Side-chain preferences of a nanobody against a DUF3052 domain

A tryptophan on a helix is the most distinctive residue of the site examined here on the DUF3052 domain-containing protein. It shares that surface with arginines, lysines and a strand bearing valine and leucine side chains. The binder is a nanobody of 123 residues, and each candidate is made by replacing residues in the best design so far. All structures are computed, and the changes in binding estimated from them have not been tested in the laboratory.

Target sequence: MSSTMSLAKKLNLKDGMKVRVVGKPADIDLDDVAVTSSPQAQALLVFVKTLAEVDAKCAPLIEAAKADRLAWAAYPKAGQMGTDLNRDVLWNHLEKQGIQGVRLVSIDAVWSAMRFRPAK

Starting nanobody: EVQLVESGGGLVQAGGSLRLFCAASGFDDDYYTDSWLRQAPGKRREWVALINIFDKISYADSVKDRFTISRDNAKNTVSLQMNSLKPEDTAIYFCARTNGVVSGSGVDGYDYWGQGTQVTVSS

This is the structural model for those sequences.
Amino acid sequence: MSSTMSLAKKLNLKDGMKVRVVGKPADIDLDDVAVTSSPQAQALLVFVKTLAEVDAKCAPLIEAAKADRLAWAAYPKAGQMGTDLNRDVLWNHLEKQGIQGVRLVSIDAVWSAMRFRPAK
Amino acid sequence: EVQLVESGGGLVQAGGSLRLFCAASGFDDDYYTDSWLRQAPGKRREWVALINIFDKISYADSVKDRFTISRDNAKNTVSLQMNSLKPEDTAIYFCARTNGVVSGSGVDGYDYWGQGTQVTVSS
Repeated sequence: MSSTMSLAKKLNLKDGMKVRVVGKPADIDLDDVAVTSSPQAQALLVFVKTLAEVDAKCAPLIEAAKADRLAWAAYPKAGQMGTDLNRDVLWNHLEKQGIQGVRLVSIDAVWSAMRFRPAK
Repeated sequence: EVQLVESGGGLVQAGGSLRLFCAASGFDDDYYTDSWLRQAPGKRREWVALINIFDKISYADSVKDRFTISRDNAKNTVSLQMNSLKPEDTAIYFCARTNGVVSGSGVDGYDYWGQGTQVTVSS
């Protein structure tokens, strides 16, 4: 544990709110986060390792963000995984899809998450 | 546990310079919006400068070209270099932090605040 704030609080999950999780690596523990498979979930967390995975996996994230639902993309921190994806690549790529990054949190030593809302 | 502590305030003659420091401890995210705000006697708190979570820098019009914000993530410090100081710059200066974007003109949206440091500019 690197923070006194719980992961659910970092992700702005209100009491009783469940998050639909897409593409989570098996070695990640989401601690106090309540998970659902419902496509109607008020919150979404999509794990992406590469820019190609952003294109392949993020349509529901873009839809959730444009509906101003709680939409998070989890991505590797700089220097992790040898990937073509990072904070700036993710931010710039999704901005072209009409959503903008508005919050950054650390999940663990390897993963960060970026919240998206509709672009202005 | 998490803490912001300002330092470097003091009394300075008009036209002089001061450098403020904000020491951050106990924080565990990689990216923050770090801001300086100030409150003059009898006035509302106002935003002065920020570096946001994407490392974009903004200044209030009243301090543009005179103040420079910077941060050193290795030392967990945020600084405000204040040059060409005017009596109107007299205020308590606060550092504030959040892990989200905030309006450059607003004082809302910050999760953590320091206690403030006094800057007094005499004519």

Numbering runs sequentially along each chain and follows no antibody scheme. In the starting model, the binder's CDR1 sets D28, D29 and D30 against target K10 and K77. CDR2 lies by target R87 and W91, while CDR3 makes main-chain hydrogen bonds to the target strand at V102 and L104.

The first candidate carries G100N in CDR3, and its predicted binding is stronger. The glycine only grazes target V102 and R103, whereas the asparagine hydrogen bonds to R103. An amide oxygen is a good acceptor for arginine, which plausibly explains the gain, although packing also shifts elsewhere. The replacement is kept.

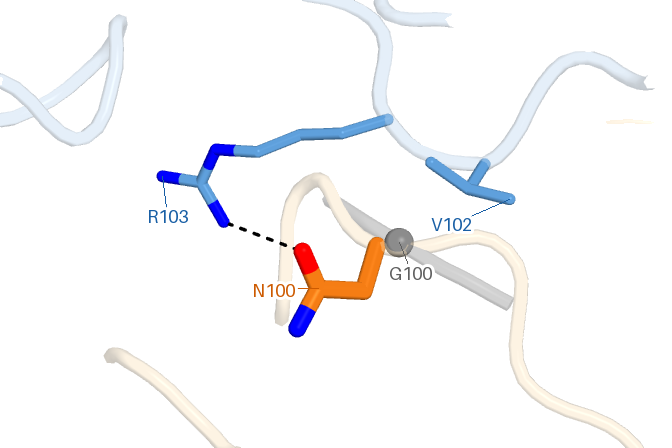
G100N beside target V102 and R103, with the old side chain in gray, the new one in orange and the target's residues in blue. In every panel, a dashed line is a polar contact in that particular model; the text follows the consensus of the predictions, so the two can differ.

With I53E in CDR2, the nanobody is expected to be a much weaker binder. The isoleucine rests against target L104 and hydrogen bonds through its backbone to target R87, but the glutamate variant cannot be placed reliably on the target. Despite the nearby arginines, a charge is probably costly in this partly nonpolar spot.

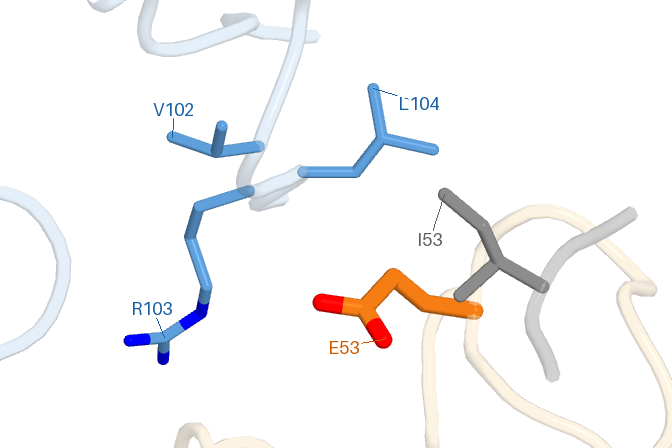
I53E with target V102, R103 and L104.

V101T in CDR3 strengthens predicted binding. Threonine resembles valine in shape and keeps the same packing and main-chain hydrogen bond with target V102. Elsewhere, binder D28, I53 and F54 gain contact with target T4, R103 and G101, respectively, while binder D111 loses its salt bridge to R103. The local contacts do not explain the improvement. T101 is carried forward with N100.

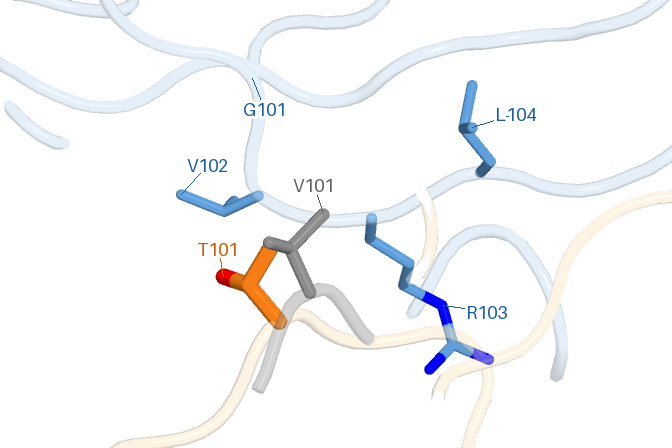
V101T along the target strand from G101 to L104.

The next candidate, Y31S+I53L+F54I+T101L, spans all three loops and is expected to be a stronger binder. Binder S31 hydrogen bonds to target R87, where the tyrosine only packed, and still touches target L104. Binder L53 keeps the isoleucine's contacts and adds target W91. Binder I54 stays on R87 and W91 but gives up the phenylalanine's contacts with target G101 and M114. Binder L101 retains its hold on target V102 and extends to target W91 and Q100.

Meanwhile, binder D30 trades its salt bridge with target K77 for a hydrogen bond to target S112, and some contacts between the two N-termini disappear. Gathering aliphatic side chains around the tryptophan ring may account for the gain, but this candidate cannot separate the contributions. All four replacements enter the best design so far.

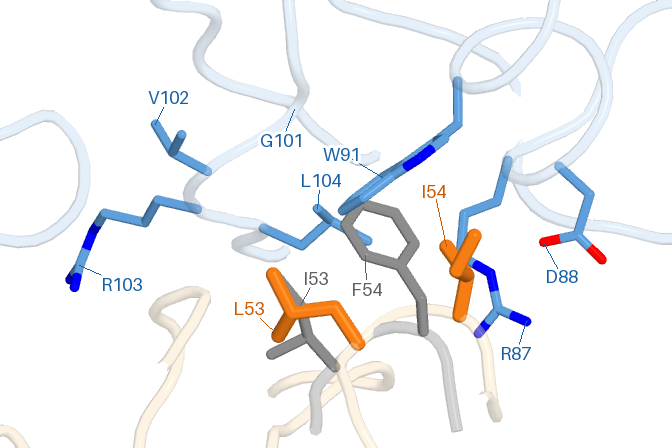
I53L+F54I among target R87, W91, R103 and L104.

S31P in CDR1 makes predicted binding much weaker. Proline touches target R87 and L104 but cannot make the serine's hydrogen bond to R87. Binder D29 also loses its links to target K10, V105 and the S106 backbone, with binder D30 taking over at S106. The rigid ring seems to rearrange the loop.

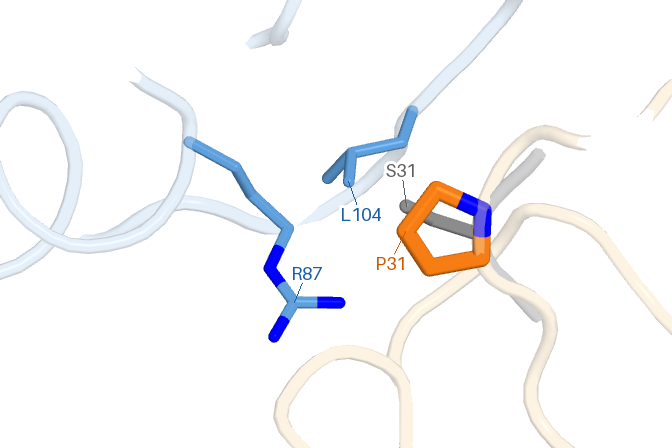
S31P next to target R87 and L104.

At the same position, S31W also gives much weaker predicted binding. Tryptophan lies against target R87 and L104 without the hydrogen bond, and gains elsewhere, including a restored salt bridge from binder D30 to target K77, do not compensate. Together with the proline result, this suggests that a small polar group serves better here than added surface.

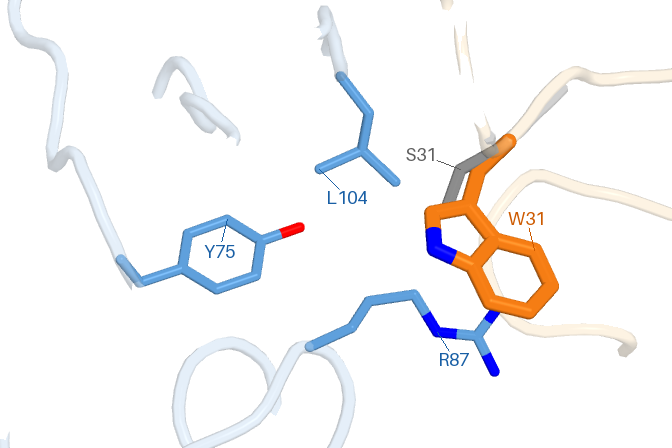
S31W with target Y75, R87 and L104.

The combination G26Q+D29L+I54F+N100Q is expected to bind far more weakly. Binder position 26, marginal before, has no consistent contact. Binder L29 loses the aspartate's salt bridge to target K10 and its contacts with target V105 and S106. Binder F54 reaches target M114 as binder L53 leaves target W91, and the new glutamine at 100 still hydrogen bonds to target R103. The changes at 29 and 54 look the likeliest causes, though neither is isolated here.

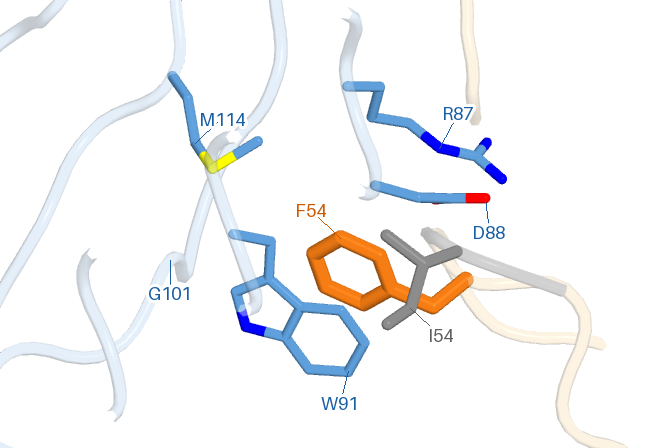
I54F from this combination, with target R87, W91 and M114.

For N99D in CDR3, predicted binding is much weaker. The aspartate forms a salt bridge with target R103, but the asparagine's hydrogen bonds to the backbone of target L104 vanish, including the main-chain pairing. Binder D28 also loses its salt bridge to target K10. A new charge pair is apparently a poor exchange for alignment with the strand.

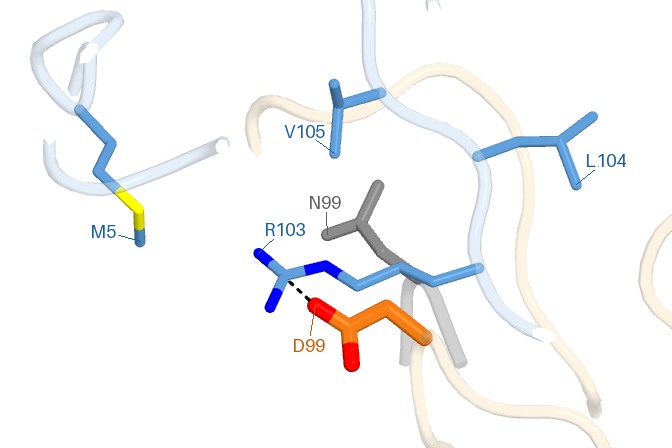
N99D near target M5, R103, L104 and V105.

I54L in CDR2 yields a much weaker predicted binder. Leucine touches target R87 and W91 just as isoleucine does, yet binder L53 loses W91 and binder L101 loses target Q100. The isomers differ only in where they branch, so branching near the backbone may help the neighbouring side chains fit.

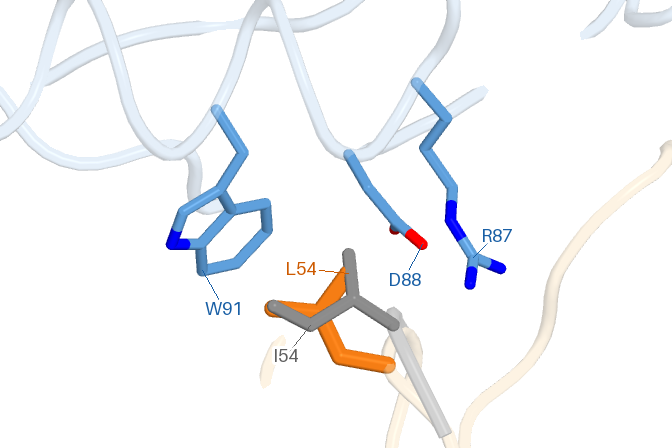
I54L against target R87, D88 and W91.

D28S in CDR1 leaves predicted binding about the same. The aspartate's contact with target T4 and salt bridge to target K10 give way to glancing contacts. That bridge appears dispensable, perhaps because binder D29 pairs with the same lysine. The best design so far retains D28.

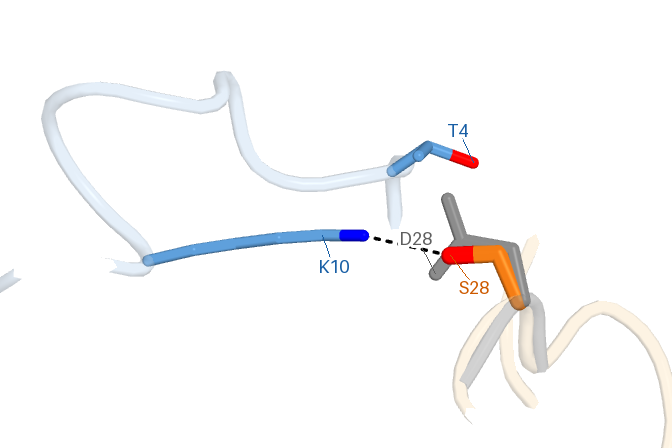
D28S beside target T4 and K10.

With L53Y+I54E+N99V+N100Q, predicted binding is far weaker. The original residues engage target R87, W91, R103 and L104, but the variant has no dependable modelled placement, so its contacts cannot be read. Bulk and charge near the tryptophan, or loss of the amide at binder position 99, could each contribute.

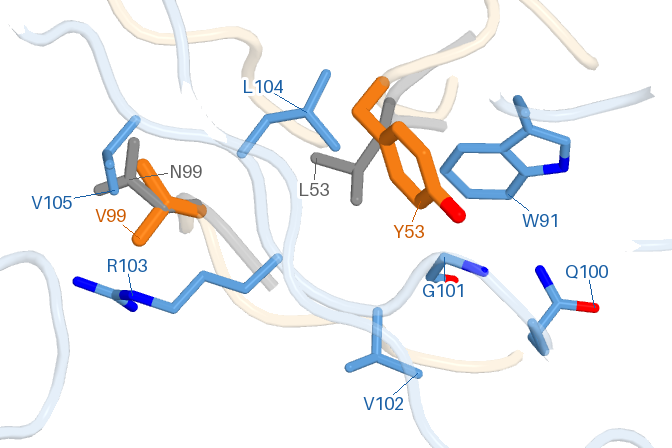
L53Y+N99V with target W91 and Q100 to V105, the variant laid onto the earlier design's pose.

I54F on its own is expected to make a much weaker binder. The ring keeps target R87 and W91 and adds target G101, L104 and M114, but binder L53 and L101 both lose W91. Phenylalanine seems to gain its contacts at its neighbours' expense. This reversal of the earlier F54I shows that the predictions favor isoleucine in the present surroundings.

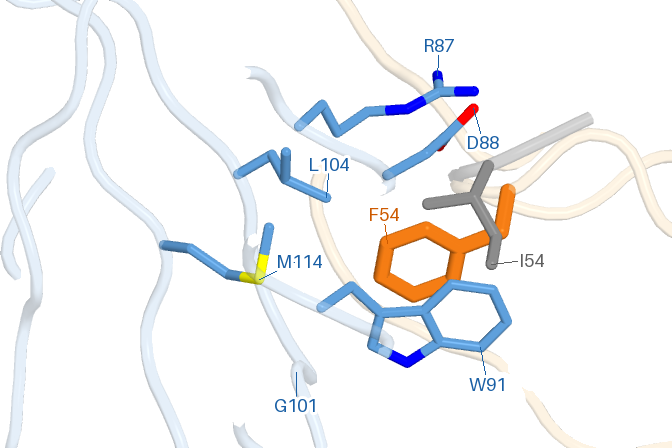
I54F among target R87, W91, G101, L104 and M114.

The CDR1 replacement D30N weakens predicted binding. Asparagine preserves the hydrogen bond to target S112 but no longer touches target K77. The negative charge probably helps hold the loop near that lysine even without a direct salt bridge.

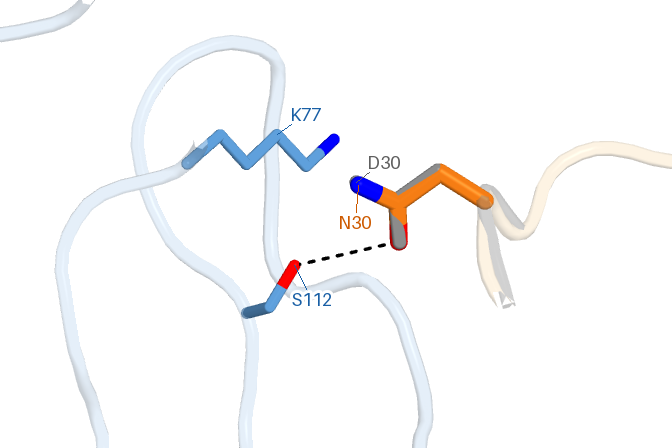
D30N with target K77 and S112.

The candidate G26A+D29T+S31G+N99L is also expected to be a weaker binder. Binder position 26 remains peripheral. Binder T29 hydrogen bonds to the backbone of target L104 in place of the aspartate's contacts with target K10, V105 and S106. Binder G31 loses the hydrogen bond to target R87, and binder L99 rests on target R103 without bonding to L104. The lost polar contacts are a likely cause, though their shares are unknown.

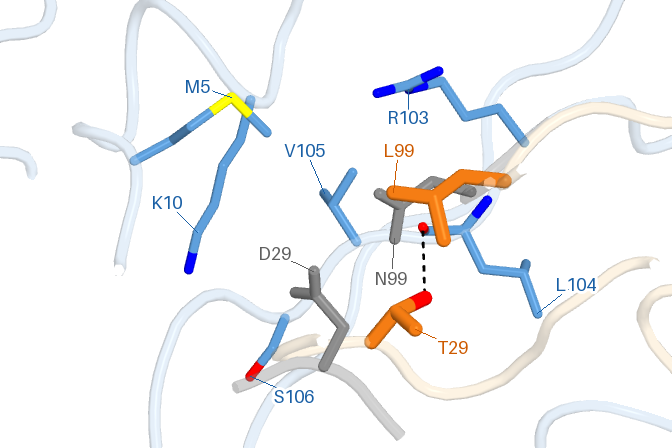
D29T+N99L with target M5, K10 and R103 to S106.

When D29T is made alone, predicted binding is much weaker. Threonine merely brushes target S106, with neither the hydrogen bond to its backbone nor the salt bridge to target K10. The penalty exceeds that of the preceding combination, possibly because the threonine finds a substitute hydrogen bond there and none here.

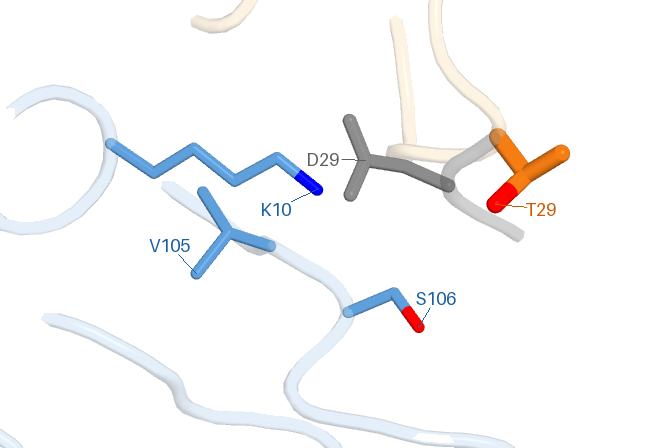
D29T near target K10, V105 and S106.

N99E in CDR3 gives weaker predicted binding. Glutamate keeps the packing against target R103 and the main-chain pairing with target L104, but loses the side-chain hydrogen bond to the L104 backbone. An amide can donate such a bond and a carboxylate cannot, which may explain why both acids fall short. The surviving pairing may be why glutamate costs less than aspartate.

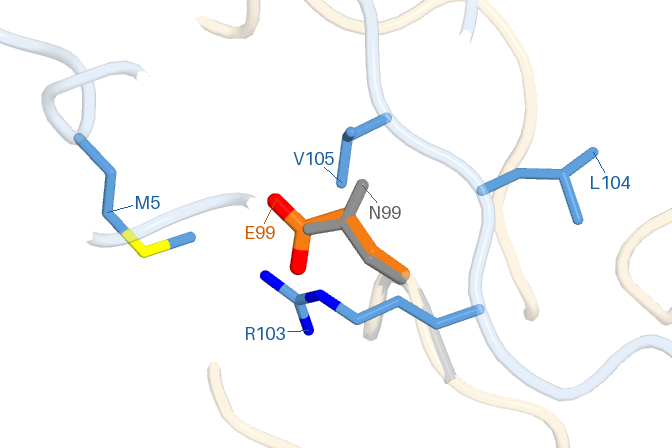
N99E beside target M5, R103, L104 and V105.

After L101V in CDR3, predicted binding is essentially unchanged. Valine no longer reaches target W91 or Q100, but keeps the packing and main-chain hydrogen bond with target V102. The leucine's extra reach therefore seems to add little, though L101 stays in the best design so far.

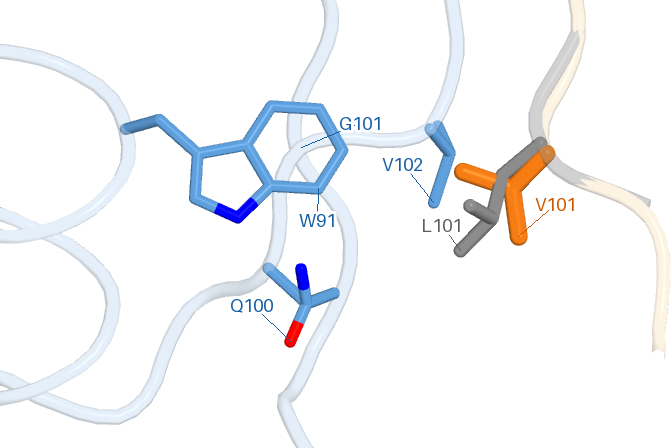
L101V with target W91, Q100, G101 and V102.

D29Y in CDR1 is expected to produce a much weaker binder. Tyrosine lies against target M5 instead of K10, V105 and S106, and binder S31 and L53 both lose their hydrogen bonds to target R87. As with leucine and threonine, the missing carboxylate is a likely cause, and the large ring may also shift the whole binder.

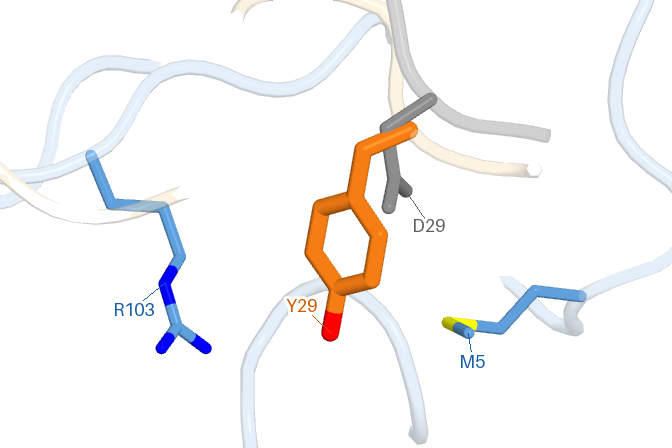
D29Y with target M5 and R103, the old binder laid onto the new pose.

The best design overall carries Y31S+I53L+F54I+G100N+V101L relative to the starting nanobody. Its predicted binding is much stronger than that of the start, and its interface is modelled with confidence.

Final nanobody: EVQLVESGGGLVQAGGSLRLFCAASGFDDDSYTDSWLRQAPGKRREWVALINLIDKISYADSVKDRFTISRDNAKNTVSLQMNSLKPEDTAIYFCARTNNLVSGSGVDGYDYWGQGTQVTVSS

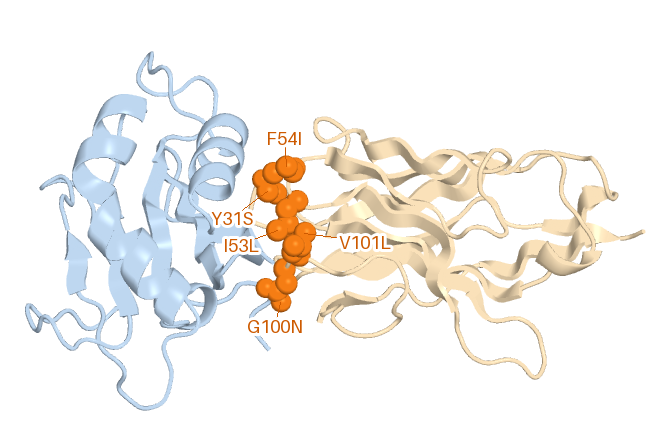
The whole final complex, with the target in pale blue, the binder in pale orange and the side chains that differ from the start as orange spheres.

Against this target, the predictions favor an acidic CDR1 facing the lysines. Aspartate at binder position 29 joins target K10 to the S106 backbone, aspartate is preferred over its amide at 30, and position 28 tolerates serine. At binder position 31, a small hydrogen-bonding side chain for target R87 is preferred over proline or tryptophan.

Around target W91, the predictions favor aliphatic side chains that fit together, with leucine at binder position 53 and specifically isoleucine at 54. Along the target strand, they favor asparagine at binder position 99 for the backbone of L104, asparagine at 100 for R103, and leucine or valine at 101, paired through its main chain with V102. They disfavor removing the carboxylate at binder position 29, placing leucine or phenylalanine at 54, and introducing acids at 53 or 99, however close the target's arginines lie.